Mutating a nanobody against a Bradyrhizobium DUF6894 domain-containing protein

Target sequence: MPRFYFDYHDCNEVIIDDVGYDLSDRLAVRRLALESLGQAILDGASRNVLGQLAIEVRDAAGPVLRVSATIEMEEPRR

Starting nanobody sequence: EVQLVESGGGLVQPGGSLRLSCAASGFLFHIFGMSWVRQAPGKGLEWIGRISNNGRTNYNPSLKSLVTISRDNSKNTLYLQMNSLRAEDTATYYCARDSYPGGGGYSDSLDDLAYWGQGTTVTVSS

A model of the two together, with the target as the first chain:
């Protein structure tokens, strides 16, 4: 089963995956990356995490997939 | 889907030791902090401790001498080692994931625990 590495970063954290996850195919990789990015966004809402959040996926041959989101908050003057 | 499944509970004699496991799936285990929480019969929830994504631990001061939390990111598994068990340690033990990547959440707040397992029961009795 192929092994994939998921590196995460946001404005506060950089976490390199030096262990990896055994996943059957690229659909499984895409699903896990997108779902995990979504979870990070939801979790960050209560802590005001803003700016870019990203997950970069690698395998033995190099980069495979990058998913990211950018959160901006602006409060108009009243 | 986030899943946390505790195991290793059972009947143990006073003074004994027990190691609980929590199998994690459906999320990137390596980026989140994890906690153990317990609930004795008829009592409220009691936070035991947490472990950050990189292995730093914080414990409930009243339990610090009795417990050790560890994790194995290669197995997506969280562990609780308990020693010198007493009848008062009879409880259902839950693992839970912190709300934040990096395990930077608050060390003793149950409000920051987003996802919980079903629990495993430990009974300490002669």

The site on this DUF6894 domain-containing protein combined strand residues (Phe6, Tyr8, Asp10, Ile15), helical residues (Leu32, Gln39, Ala40, Asp43) and loop residues (Asp17, Tyr21, Arg47). The binder met it with its CDR1 and CDR3 loops. Numbering runs sequentially along each chain and follows no antibody scheme. Every structure and outcome here was computed, and none was measured.

1. Engineered into the starting design, F27S+L28S+F32Y+S99H greatly loosened predicted binding. In CDR1, Leu28 had nestled among target Phe6, Tyr21, Leu32, Ser36 and Ile55, while the other three residues only grazed the surface. The variant could not be placed reliably. Losing leucine's hydrophobic bulk was a plausible cause, though four mutations came together.

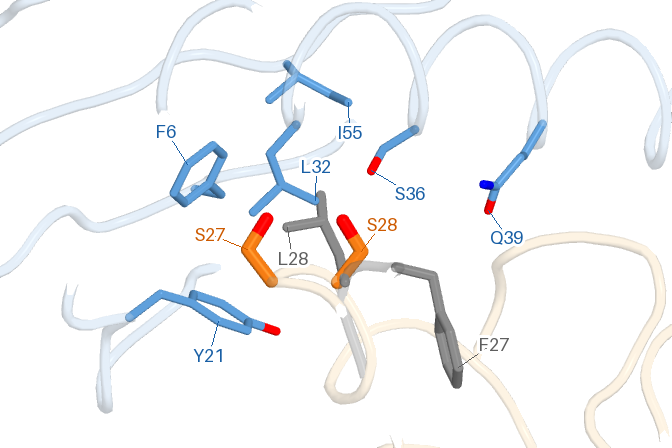
L28S and F27S laid onto the earlier pose near target Phe6, Tyr21 and Leu32, with old side chains gray, new ones orange and target residues blue. The close-ups each come from a single predicted structure, whose polar contacts are dashed; the text counts only contacts that most of the models share.

2. What S99T produced was tighter predicted binding. In CDR3, Ser99 had only brushed target Asp43, whereas threonine hydrogen-bonded to target Arg47. Its branched side chain may have held the hydroxyl in a more useful orientation. This variant became the running best.

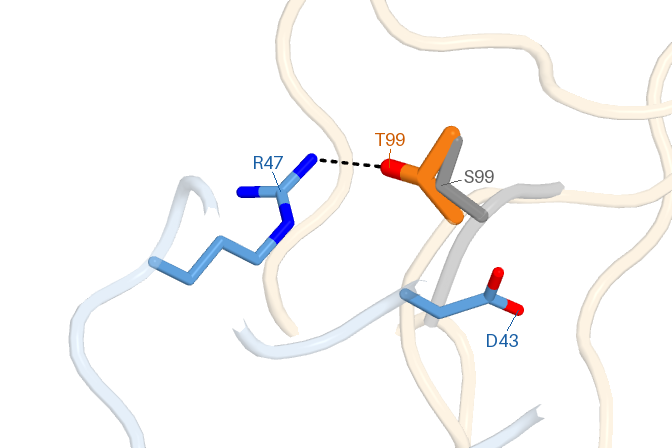
S99T beside target Asp43 and Arg47.

3. When the binder took on L28F, its predicted engagement was severely impaired. Leucine's contacts around target Phe6, Tyr21 and Leu32 gave way to an uncertain pose. Phenylalanine is also hydrophobic, so size and shape probably mattered in this patch.

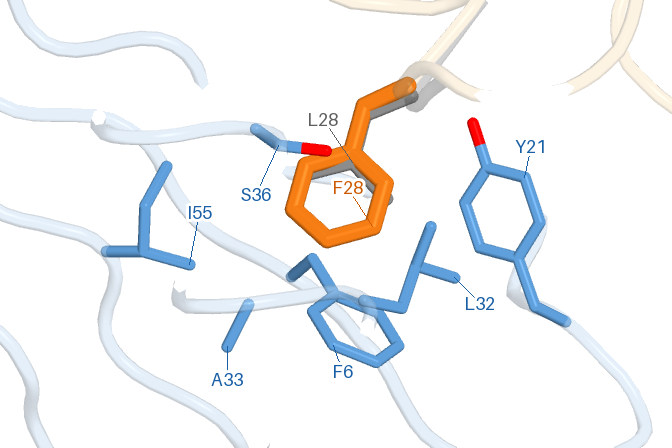
L28F among target Phe6, Tyr21, Leu32 and Ile55.

4. In silico, the T99E variant's affinity declined relative to the running best. The hydrogen bond to target Arg47 disappeared, and glutamate lay against target Asp43, where the two negative charges likely repelled each other. Binder Pro101 also lost contact with target Ala40.

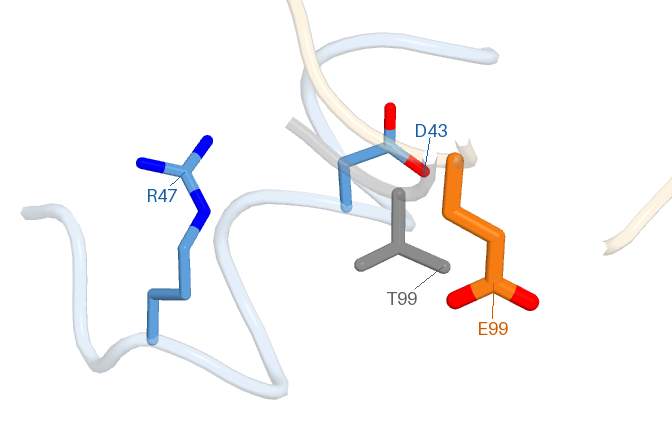
T99E beside target Asp43 and Arg47.

5. H30F, compared with the running best, was predicted to reduce affinity. In CDR1, His30 had hydrogen-bonded to the backbone of target Phe6 and, through both side chain and backbone, to target Tyr21. Phenylalanine still rested against both residues and reached target Ile15, but the extra packing apparently could not replace those bonds.

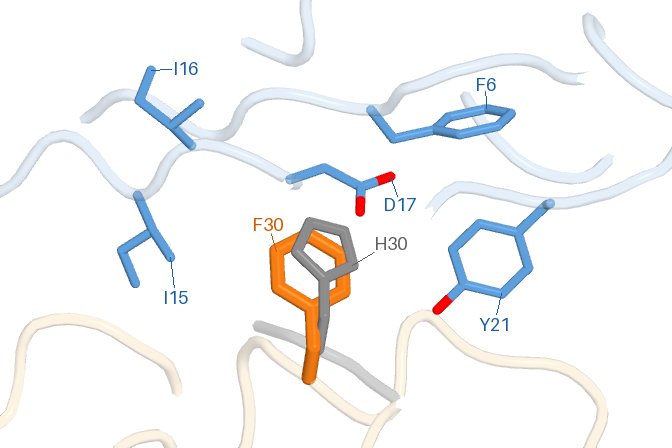
H30F near target Phe6, Ile15, Asp17 and Tyr21.

6. Engineered into the running best, F27Y+L28F+I31M+G105Q sharply loosened modelled binding. Binder Ile31 had leaned on target Tyr8 and Ile15, while binder Phe27 and Gly105 made little or no contact. No dependable pose emerged. L28F had done similar damage alone, so little could be learned about its companions.

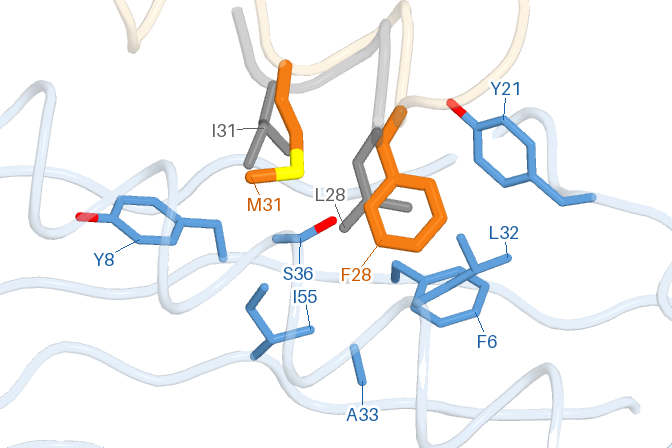
L28F and I31M near target Phe6, Tyr8, Tyr21 and Leu32.

7. What G26Y+L28F+T99A+G105A produced was far weaker predicted binding, again without a reliable pose. The two binder glycines had scarcely engaged the target, and alanine lacked the hydroxyl that Thr99 had offered target Arg47. Still, L28F alone could have accounted for the result.

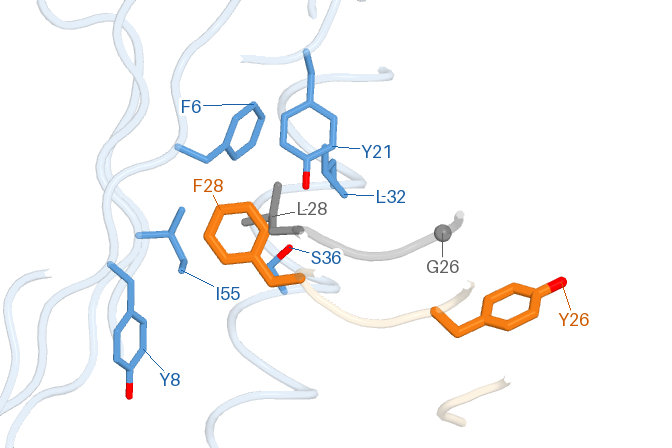
L28F and G26Y near target Phe6, Tyr21, Leu32 and Ser36.

8. When the binder took on S52N+Y100I+P101Y+G103I, its predicted engagement was greatly enhanced. In CDR3, Tyr100 had lain against target Glu13 and Arg47, and Pro101 against target Tyr8 and Ala40. Now Ile100 covered that second pair and made a backbone hydrogen bond to target Asp43. Binder Tyr101 hydrogen-bonded to target Asp10 and spread across target Glu13, Asp43, Gly44, Arg47 and Val49. This arrangement probably outweighed the losses, which included binder Arg97's salt bridge to target Asp43. Binder positions 52 and 103 made no lasting contact, although no mutation was isolated. All four were carried forward.

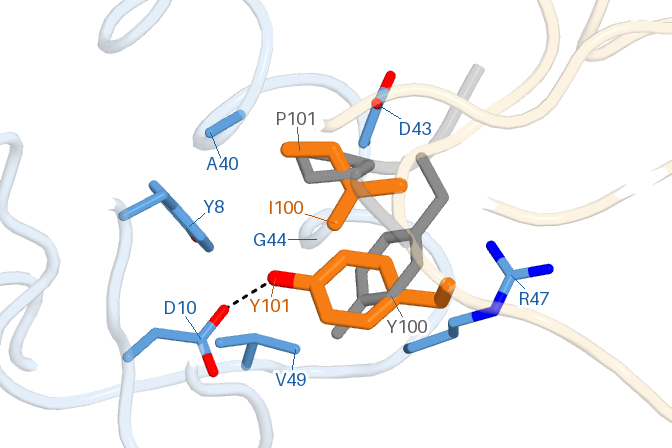
P101Y and Y100I near target Tyr8, Asp10, Ala40 and Asp43, with the old binder laid onto the new pose.

9. In silico, the F32Y+I100Y+Y101P+D112G variant's affinity fell far below the running best. Proline gave up the bond to target Asp10, and binder position 100 moved from target Tyr8 and Ala40 toward Ser46 and Arg47. Binder Tyr32 only skimmed target Gln39, and binder position 112 stayed out of contact. Binder Arg97 regained its salt bridge but lost its bond to target Gln39. The result supported the Ile100 and Tyr101 pairing without isolating it.

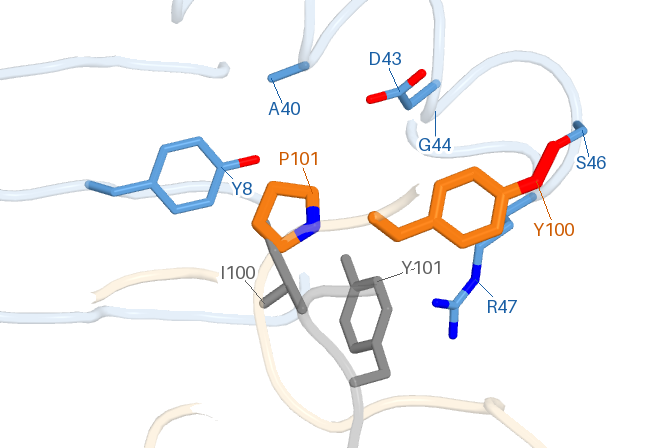
Y101P and I100Y near target Tyr8, Asp43, Ser46 and Arg47, with the old binder laid onto the new pose.

10. H30Y, compared with the running best, was predicted to reduce affinity steeply. Tyrosine hydrogen-bonded to the target backbone at Phe6 and Ile15 but lost all of histidine's contacts with target Tyr21. The longer side chain seemed unable to bridge the same partners.

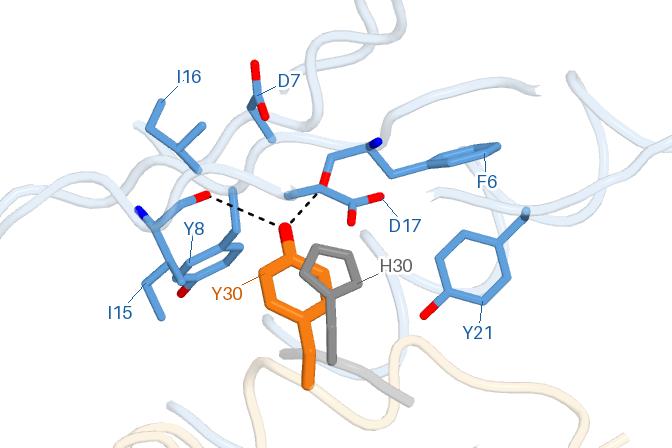
H30Y near target Phe6, Ile15, Asp17 and Tyr21.

11. Engineered into the running best, N53L+T99S+I100Y+Y101A greatly loosened predicted binding. In CDR2, Leu53 touched target Ile15 as asparagine had. In CDR3, however, Ser99 and Tyr100 hardly reached target Asp43, and Ala101 kept none of tyrosine's contacts. Stripping so much from that loop was the likely cause.

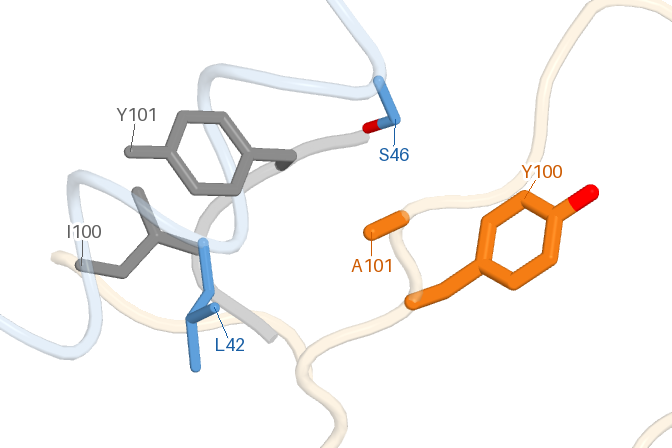
Y101A and I100Y with target Leu42 and Ser46, the old binder laid onto the new pose.

12. What H30F produced, now alongside the remodelled CDR3, was far weaker predicted binding. The ring lay against target Ile15, Asp17 and Tyr21, but the hydrogen bonds to target Phe6 and Tyr21 were gone. As in variant 5, a nonpolar ring appeared to be a poor substitute for histidine.

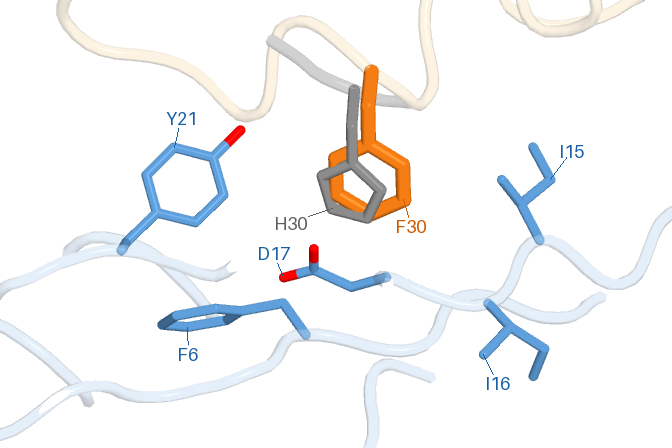
H30F with target Phe6, Ile15, Asp17 and Tyr21.

13. When the binder took on I103N, its predicted engagement was roughly preserved. Neither side chain held a consistent target contact at this CDR3 position, which may explain why polarity mattered little. The running best kept isoleucine.

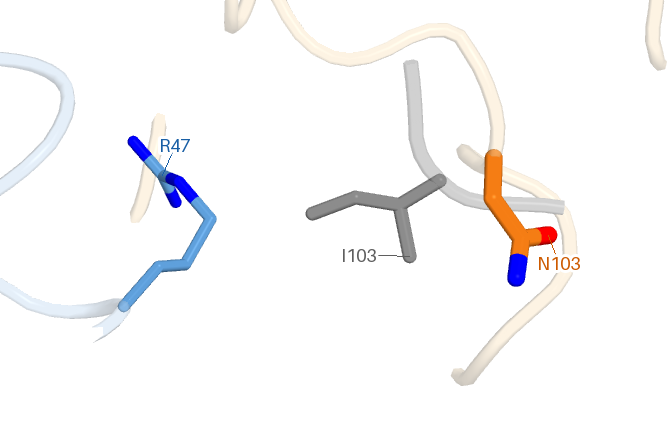
I103N with target Arg47.

14. In silico, the R97H variant's affinity declined sharply relative to the running best. At the base of CDR3, histidine still touched target Gln39 but lost arginine's hydrogen bond to it, perhaps for lack of reach. Binder Tyr101 also lost its bond to target Asp10, suggesting that the disturbance spread along the loop.

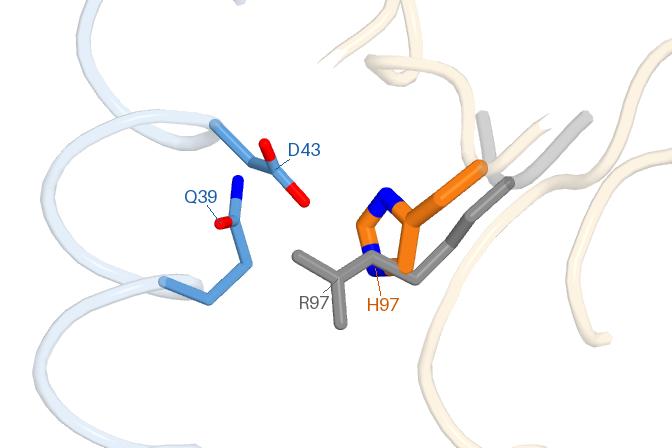
R97H beside target Gln39 and Asp43.

15. I31L, compared with the running best, was predicted to enhance affinity. In CDR1, Ile31 had by now kept only target Ile15, whereas leucine reached target Tyr8 too. Binder Tyr101 also gained both partners while leaving target Asp43 and Gly44. Branching farther from the backbone may have fitted this hydrophobic strand surface better. The mutation was carried forward.

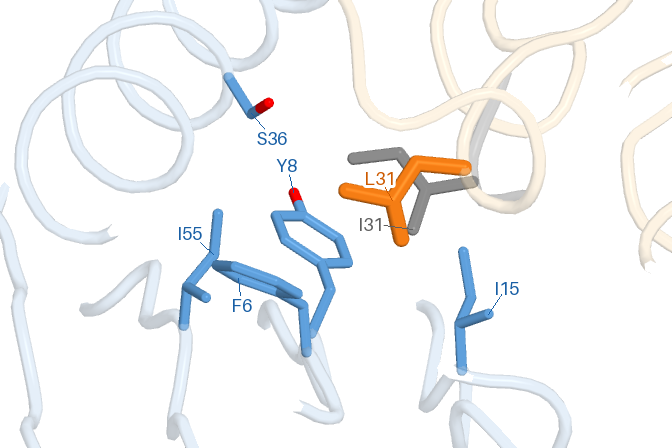
I31L near target Phe6, Tyr8 and Ile15.

16. Engineered into the running best, L28Y drastically loosened modelled binding. Tyrosine kept target Tyr21 and Leu32 but lost target Phe6. The pose shifted, and binder His30 lost two of its hydrogen bonds. As with phenylalanine, the ring was probably too bulky for leucine's place.

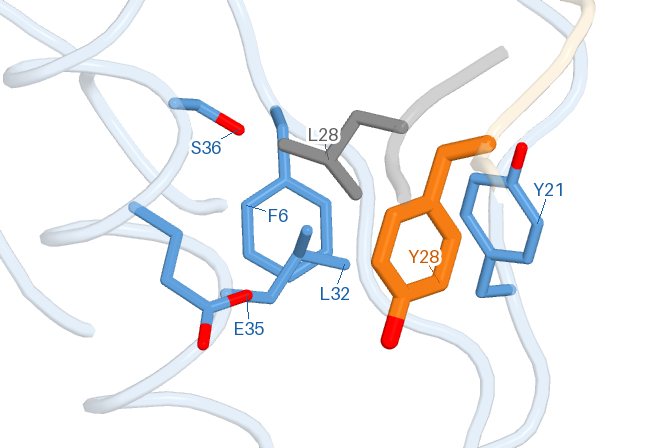
L28Y near target Phe6, Tyr21 and Leu32.

The best design overall was variant 15, carrying I31L+S52N+S99T+Y100I+P101Y+G103I. It was predicted to bind far better than the starting nanobody, and its interface was modelled with confidence.

Final sequence: EVQLVESGGGLVQPGGSLRLSCAASGFLFHLFGMSWVRQAPGKGLEWIGRINNNGRTNYNPSLKSLVTISRDNSKNTLYLQMNSLRAEDTATYYCARDTIYGIGGYSDSLDDLAYWGQGTTVTVSS

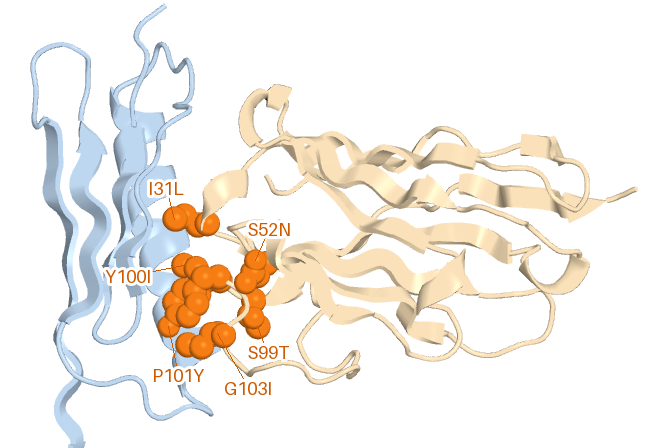
The final complex, with the target pale blue, the binder pale orange and side chains that differ from the start as orange spheres.

In the binder's CDR1, the predictions favored Leu28 against target Phe6, Tyr21 and Leu32, His30 hydrogen-bonding to target Phe6 and Tyr21, and Leu31 over target Tyr8 and Ile15. In CDR3, they favored the long donor Arg97 for target Gln39 and the small, neutral Thr99 beside target Asp43. They also favored aliphatic Ile100 on target Tyr8 and Ala40 together with Tyr101, whose polar aromatic side chain reached target Asp10, though these two were only ever changed jointly. On the binder, the predictions argued against aromatic rings at position 28, larger rings at 30, histidine at 97 and negative charge at 99.